Q: What surface does this nanobody cover on its target, the biotin carboxyl carrier protein of acetyl-CoA carboxylase from the Bacteroidota/Chlorobiota group?

Target: MEEKAKKPRFKSITVDETTYKTYTTKKFDERKPWEPDNPFKMVTFIPGTILKIFVKEGQEVKKGDTLLILEAMKMENEILAEINAKVKKIHAKVGDKIPKDYLFIEFE

Starting binder: EVQLVESGGGLVQPGGSLTLSCAASGFSSGFYAMAWYRQAPGKKRELVAGIIRNVLRRYMDSVKGRFTISRDNAKNSVYLQMNSLRAEDTAVYYCAANQNGYNFEEEDIDYWGQGTLVTVSS

This is the structural model for those sequences.
Amino acid sequence: MEEKAKKPRFKSITVDETTYKTYTTKKFDERKPWEPDNPFKMVTFIPGTILKIFVKEGQEVKKGDTLLILEAMKMENEILAEINAKVKKIHAKVGDKIPKDYLFIEFE
Amino acid sequence: EVQLVESGGGLVQPGGSLTLSCAASGFSSGFYAMAWYRQAPGKKRELVAGIIRNVLRRYMDSVKGRFTISRDNAKNSVYLQMNSLRAEDTAVYYCAANQNGYNFEEEDIDYWGQGTLVTVSS
Repeated sequence: MEEKAKKPRFKSITVDETTYKTYTTKKFDERKPWEPDNPFKMVTFIPGTILKIFVKEGQEVKKGDTLLILEAMKMENEILAEINAKVKKIHAKVGDKIPKDYLFIEFE
Repeated sequence: EVQLVESGGGLVQPGGSLTLSCAASGFSSGFYAMAWYRQAPGKKRELVAGIIRNVLRRYMDSVKGRFTISRDNAKNSVYLQMNSLRAEDTAVYYCAANQNGYNFEEEDIDYWGQGTLVTVSS
């Protein structure tokens, strides 16, 4: 009777997985169709605290360059550039506590 | 039939360097996360370094600045460059991979290699 539309809250069970976008209902006003990973927009997939930022707006980076250090799960994590690009905007500061799925760097 | 095959282990002097390689086969879509663990005699296996996609790297404290993890997704391979080796780095090093998880807890690892021995000794 009850449909199995009780879609495995598995998306919610794996809410700490960041490879998929949750279907949370936020942003209805500007909602786009599903967006795959966009290397020009760096989004966190774990919550944490920004410890260091190594780049500035306007700086060119190469794939593999360390962009910042995020403290998460009680350890320091190096966050790396996925592409060769120029930093367009940095939405985070050292000391910020950022949530999962936060856009912290845009590239052009 | 996923297989992870490590190579590059061996005997090295203190202060020396080694590069470990791990090649993955039997899996067409790649891995979300890959890692190196190590196990010294009589000790539990511990995470040495992990890399998620090409976006996030983490290291155990004792190897920071000496070891570098990297991966080549086109070759389904992960590498561990080990510099300034010390006697306490002596262990069997295991390649590990997760298909969909980013968790580096040992019990959550999907696939393990057979290990490659690294001995740091005069």

A: It covers the target strand from Met75 to Leu80 and nearby loops, numbering each chain sequentially. In the binder's CDR2, Val55 and Arg57 form backbone hydrogen bonds with target Leu80 and Glu78, while Ile52, Val55 and Leu56 gather around target Phe45. All structures and outcomes here are computed, with no experimental confirmation.

Q: With the starting design as the reference, does R53Y+V55Y make a worse binder?

A: Yes, it is predicted to bind far worse. In the reference, Arg53 grazes target Glu82 and Val55 sits against Phe45 and Glu82; the mutant has no reliable pose. Tyrosine may be too bulky for the valine's place, but neither mutation is tested alone.

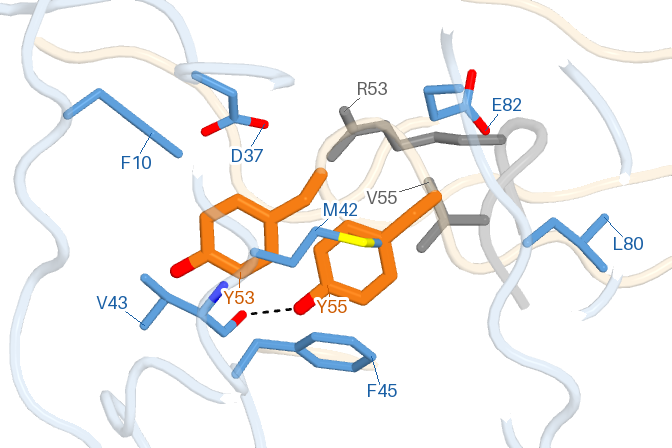
V55Y+R53Y near target Phe45, Leu80 and Glu82, with old side chains gray, new ones orange and target residues blue. Only one of the repeated predictions is pictured each time, with dashes for its possible hydrogen bonds; a bond that most other predictions lack is treated as absent in the text.

Q: Does R57I favour binding or disfavour it?

A: It strongly disfavours predicted binding. Binder Arg57 forms a salt bridge with target Glu78 and lies against Leu80. With isoleucine no convincing complex emerges, which suggests that hydrophobic bulk cannot replace the charge pair.

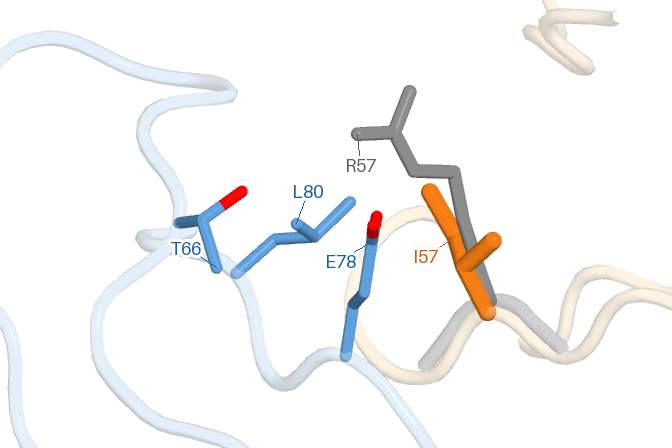
R57I overlaid on the reference pose, beside target Thr66, Glu78 and Leu80.

Q: Does Y32N+R53T+R58Q sacrifice binding strength?

A: No, predicted strength improves, and this becomes the reference. Gln58 keeps the arginine's contact with target Met75 and adds a hydrogen bond to Asn77, while binder positions 32 and 53 lose faint contacts. The pose shifts, and binder Tyr102 moves from target Ile46 to Phe45. The new bond may help, though the credit cannot be divided.

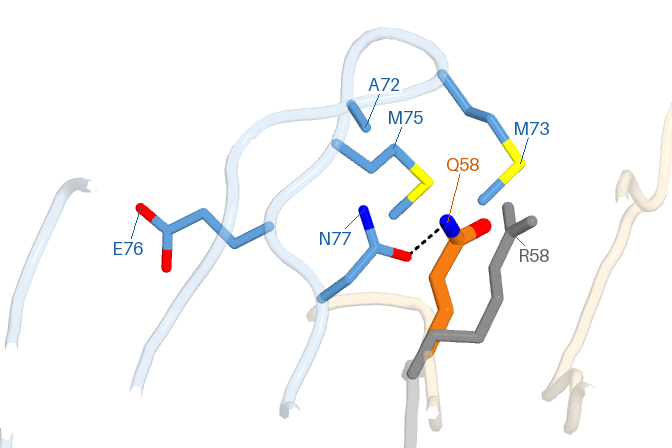
R58Q beside target Met75, Glu76 and Asn77.

Q: So if I introduce G30I+R57I, does binding go down?

A: Yes, predicted binding drops. Binder position 30 has no stable contact either way. In a shifted pose, Ile57 keeps the backbone bond to target Glu78 and the contact with Leu80, but loses the salt bridge and packing with Glu78, the likely cost.

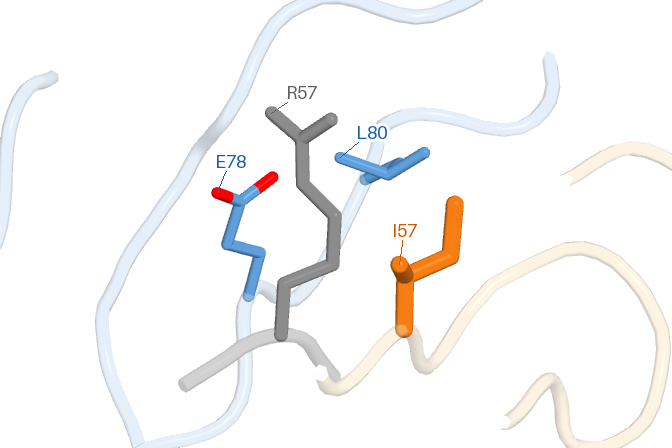
R57I beside target Glu78 and Leu80.

Q: Does N103S weaken or strengthen the grip?

A: Neither, the modelled grip is essentially unchanged, so the reference stays. Asn103 in CDR3 only brushes target Met73, and serine gives up that apparently dispensable touch.

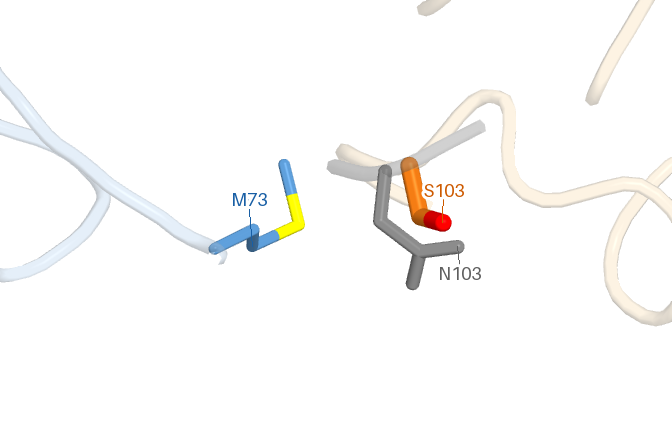
N103S near target Met73.

Q: True or false: N54L+N100Y+D108Y changes binding very little.

A: False; predicted binding deteriorates sharply, and the mutant cannot be placed with confidence. Binder Asn54 only skims target Leu80, and binder Asn100 and Asp108 have no regular partner on the target, so the contacts do not explain the loss.

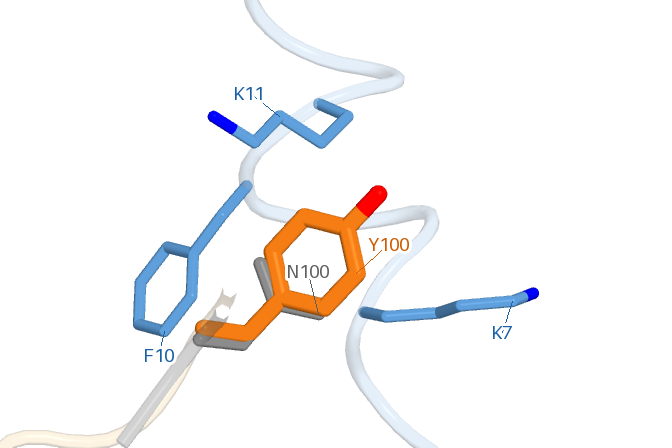
N100Y overlaid on the reference pose, with target Lys7, Phe10 and Lys11.

Q: Is the binder worse than the reference after S29Q+R57K+F104L?

A: Yes, far worse in the prediction, with no dependable pose. In the reference, Ser29 is off the interface, Arg57 pairs with target Glu78, and Phe104 rests on target Met73. Lysine keeps the charge but may miss arginine's geometry, and leucine lacks the aromatic face that suits methionine. Either could matter.

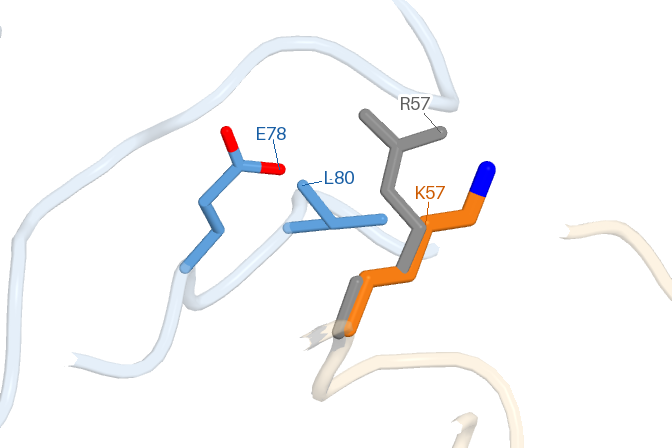
R57K overlaid on the reference pose, beside target Glu78 and Leu80.

Q: Does T53R favour binding or disfavour it?

A: It favours predicted binding and is carried forward. Thr53 makes no lasting contact, whereas the restored arginine lightly touches target Trp34 and Phe45. Its long cationic side chain may suit those aromatic rings, although such faint contacts are thin evidence.

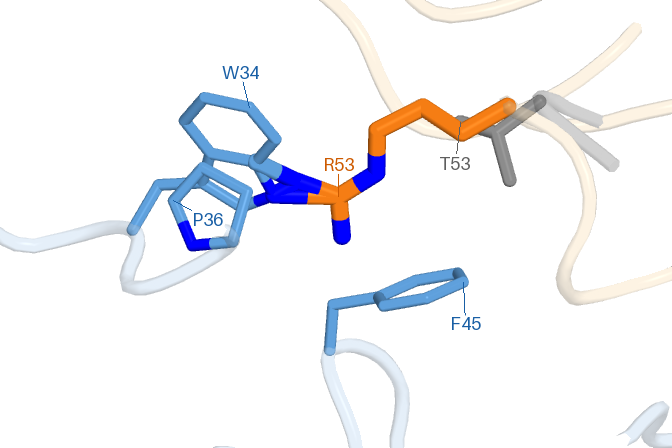
T53R near target Trp34, Pro36 and Phe45.

Q: Does I52P+Q58N sacrifice strength?

A: Yes, a great deal of predicted strength, and no clear pose remains. In the reference, Ile52 meets target Phe45, while Gln58 touches Met75 and hydrogen-bonds to Asn77. Proline may distort the CDR2 backbone, and the shorter asparagine may not reach those partners.

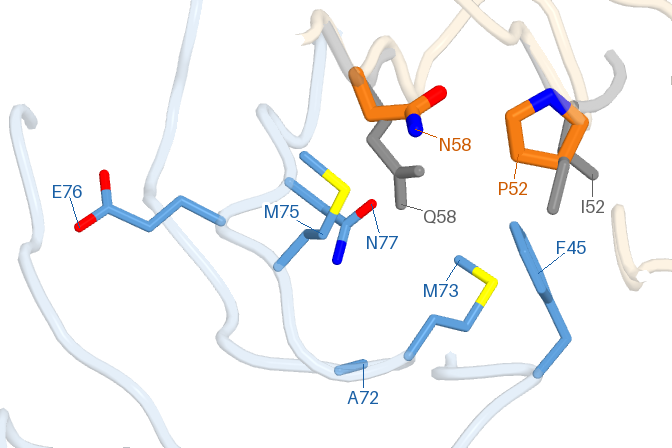
Q58N+I52P overlaid on the reference pose, with target Phe45, Met75 and Asn77.

Q: If I introduce N54D+R57K+Y102D, does binding go down?

A: Yes, computed binding drops steeply. The pose shifts, and Lys57 keeps the backbone bond to target Glu78 but forms no salt bridge, hinting that positive charge alone is insufficient. Asp54 retains only the light touch on target Leu80, and Asp102 meets target Phe45 as the tyrosine does. The three effects cannot be separated.

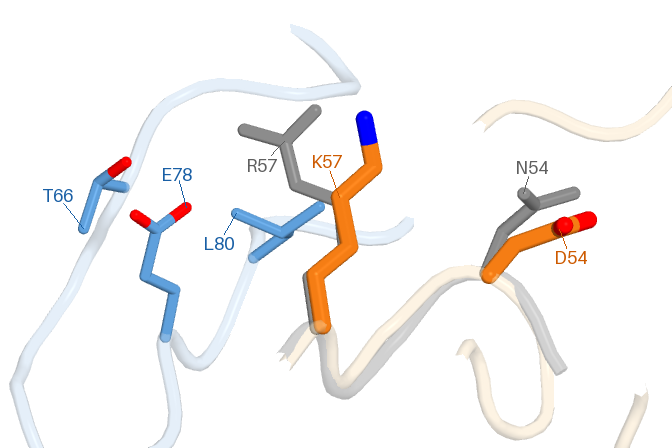
R57K+N54D beside target Thr66, Glu78 and Leu80.

Q: Does I52A+R53L+F104L weaken or strengthen the grip?

A: It greatly weakens the expected grip, leaving the pose uncertain. In the reference, Ile52 leans on target Phe45, Arg53 grazes Trp34 and Phe45, and Phe104 covers Met73. All three replacements are smaller, so lost packing is a plausible cause.

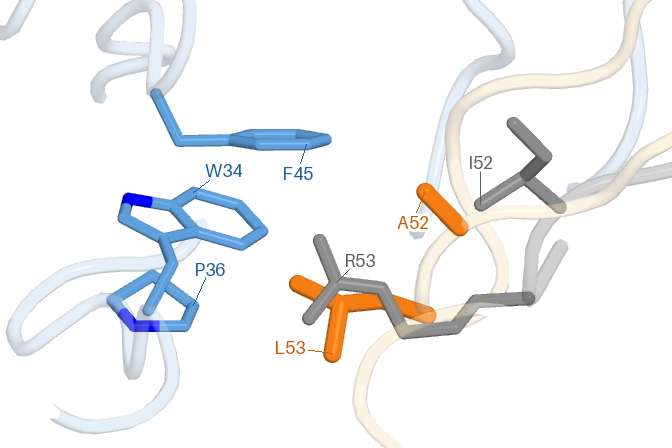
R53L+I52A near target Trp34, Pro36 and Phe45.

Q: True or false: L56D+Q58R+Y102F makes little difference.

A: False; modelled binding is far worse, with no trustworthy pose. Binder Leu56 nestles among target Phe45, Ile46, Met73, Asn77 and Ile79, a largely hydrophobic site that probably resists aspartate. The mutant also replaces Gln58, which bonds to target Asn77, and removes the Tyr102 hydroxyl, so the blame may be shared.

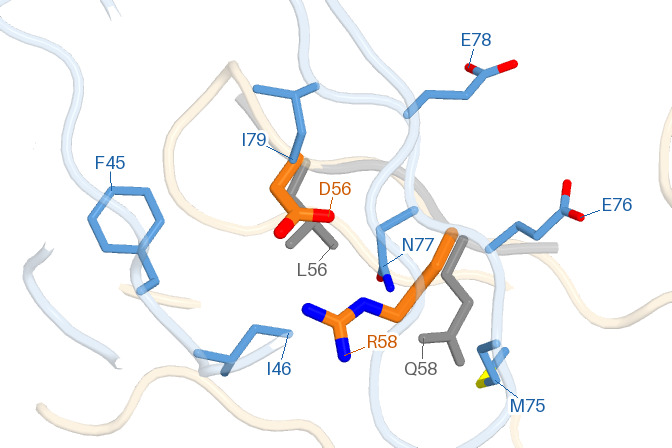
L56D+Q58R with target Phe45, Ile46, Met75, Asn77 and Ile79.

Q: Is the binder worse after Q58Y+Y102D?

A: No, it is predicted to bind better and becomes the reference. Tyr58 lies against target Met75 without the hydrogen bond to Asn77, and Asp102 stays on target Phe45. As the pose shifts, binder Leu47 and Phe104 gain contact with Met75, and Asn103 with Met73, while Leu56 leaves Phe45 and Ile46. Fuller packing around the target's methionines may outweigh the losses, though neither mutation is isolated.

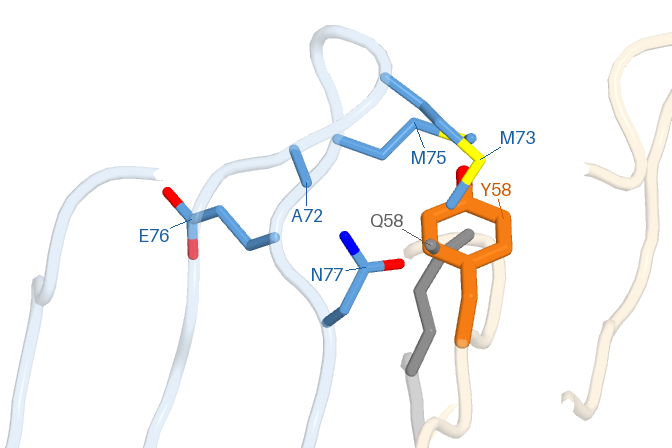
Q58Y beside target Met73, Met75 and Asn77.

Q: Does I52L favour binding or disfavour it?

A: It heavily disfavours computed binding. Leu52 keeps target Phe45 and even adds Ile46, but binder Arg57 stops packing against target Glu78. Isoleucine's branching may help seat CDR2, although the contacts hardly explain so large a loss.

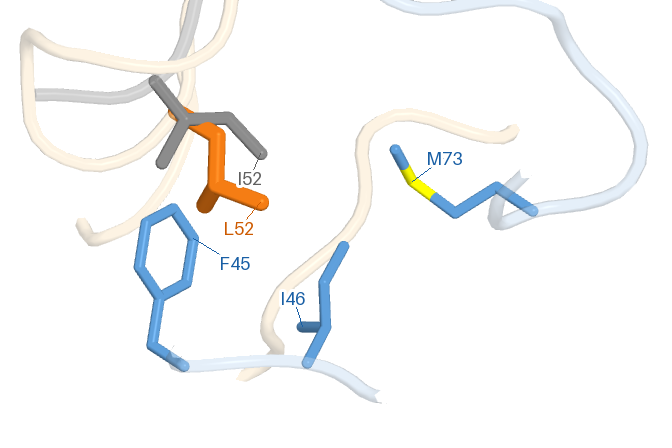
I52L beside target Phe45, Ile46 and Met73.

Q: Does R57I+F104L sacrifice strength?

A: Yes, predicted strength falls a long way, and no credible pose appears. The mutant removes the charge that pairs with target Glu78 and the ring that now spans target Met73 and Met75. R57I is damaging alone in the starting design, so the share of F104L is unclear.

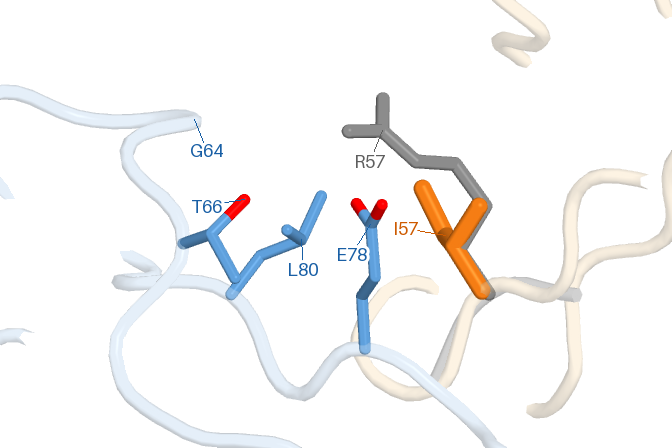
R57I with target Thr66, Glu78 and Leu80.

Q: So with R53G+E105Y, does binding go down?

A: Yes, it plunges in the prediction, and the pose is unresolved. In the reference, Arg53 presses against target Phe45 and Glu105 against target Met73. Glycine removes the first side chain and may loosen CDR2, while tyrosine may crowd the second site.

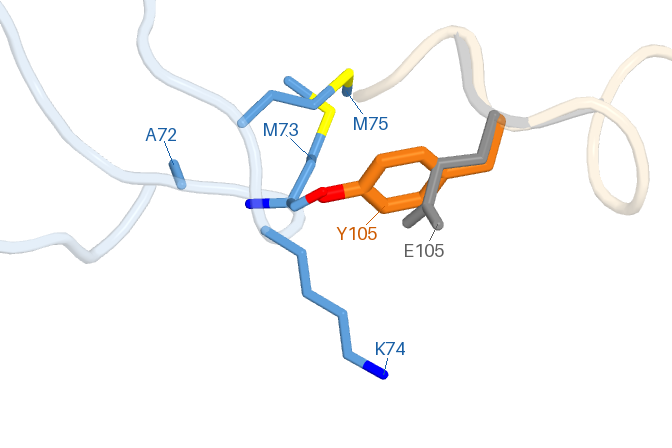
E105Y overlaid on the reference pose, near target Met73, Lys74 and Met75.

Q: Does S28T+I52L+R57I weaken or strengthen the grip?

A: It weakens the modelled grip severely. Binder position 28 stays off the interface, Leu52 still meets target Phe45, and Ile57 loses the salt bridge to Glu78. In the shifted pose, binder Leu56 regains Phe45 and Ile46 while Asp102 leaves Phe45. I52L and R57I each hurt alone, so both probably contribute.

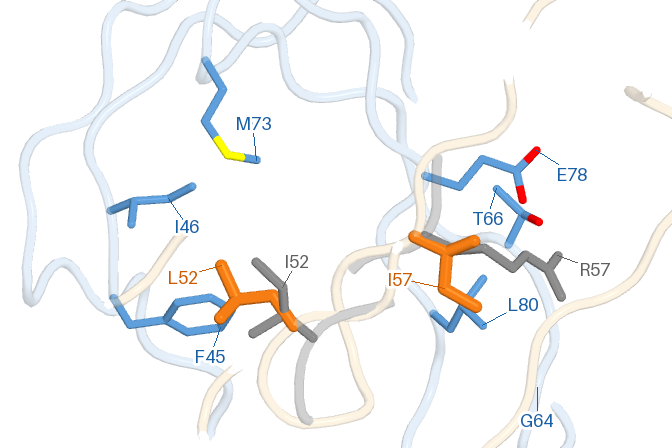
R57I+I52L with target Phe45, Ile46, Glu78 and Leu80.

Q: True or false: R53F+F104S changes binding very little.

A: False; predicted binding deteriorates greatly, with no well-defined complex. The reference sets Arg53 on target Phe45 and Phe104 across target Met73 and Met75. A small polar serine probably cannot cover those methionines, and phenylalanine may be a poor substitute for the arginine.

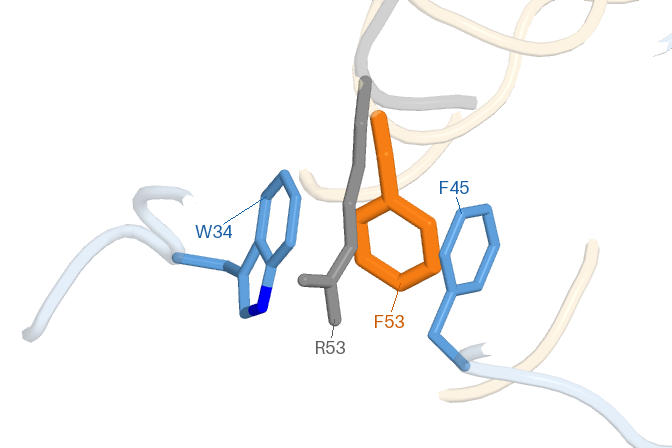
R53F overlaid on the reference pose, near target Trp34 and Phe45.

Q: Which design is best overall?

A: The reference established by Q58Y+Y102D. It differs from the start by Y32N+R58Y+Y102D and is predicted to bind far better, with a confidently modelled interface.

Final binder: EVQLVESGGGLVQPGGSLTLSCAASGFSSGFNAMAWYRQAPGKKRELVAGIIRNVLRYYMDSVKGRFTISRDNAKNSVYLQMNSLRAEDTAVYYCAANQNGDNFEEEDIDYWGQGTLVTVSS

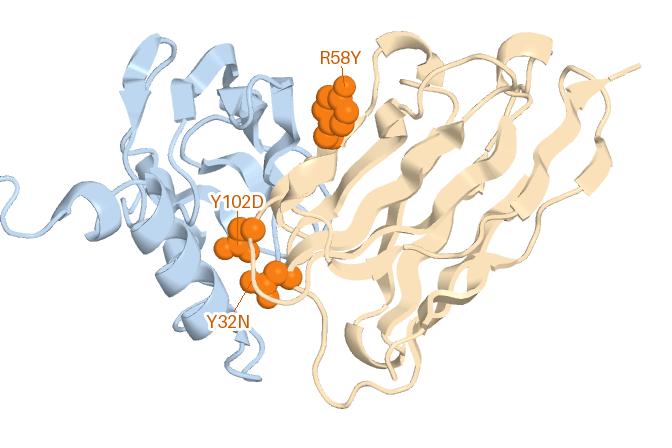
The whole final complex, with the target pale blue, the binder pale orange and the side chains changed by Y32N+R58Y+Y102D as orange spheres.

Q: What does this target want from a binder?

A: The predictions favour a CDR2 held along the target strand by backbone bonds from Val55 and Arg57, with that arginine also forming a salt bridge to target Glu78. They favour branched hydrophobic Ile52 and Val55 and a long Arg53 around target Phe45, and a hydrophobic Leu56 against target Asn77 and Ile79. Target Met73 and Met75 appear to suit aromatic and aliphatic cover from binder Tyr58, Phe104 and Leu47. Binder position 102 can accept aspartate, at least alongside Tyr58.

The clearest mutations to avoid are R57I and I52L, each predicted to be costly alone. Lysine at binder position 57, bulk at 55, an acid at 56 and smaller residues at 104 also look unfavourable, though they appear only in combination with other mutations.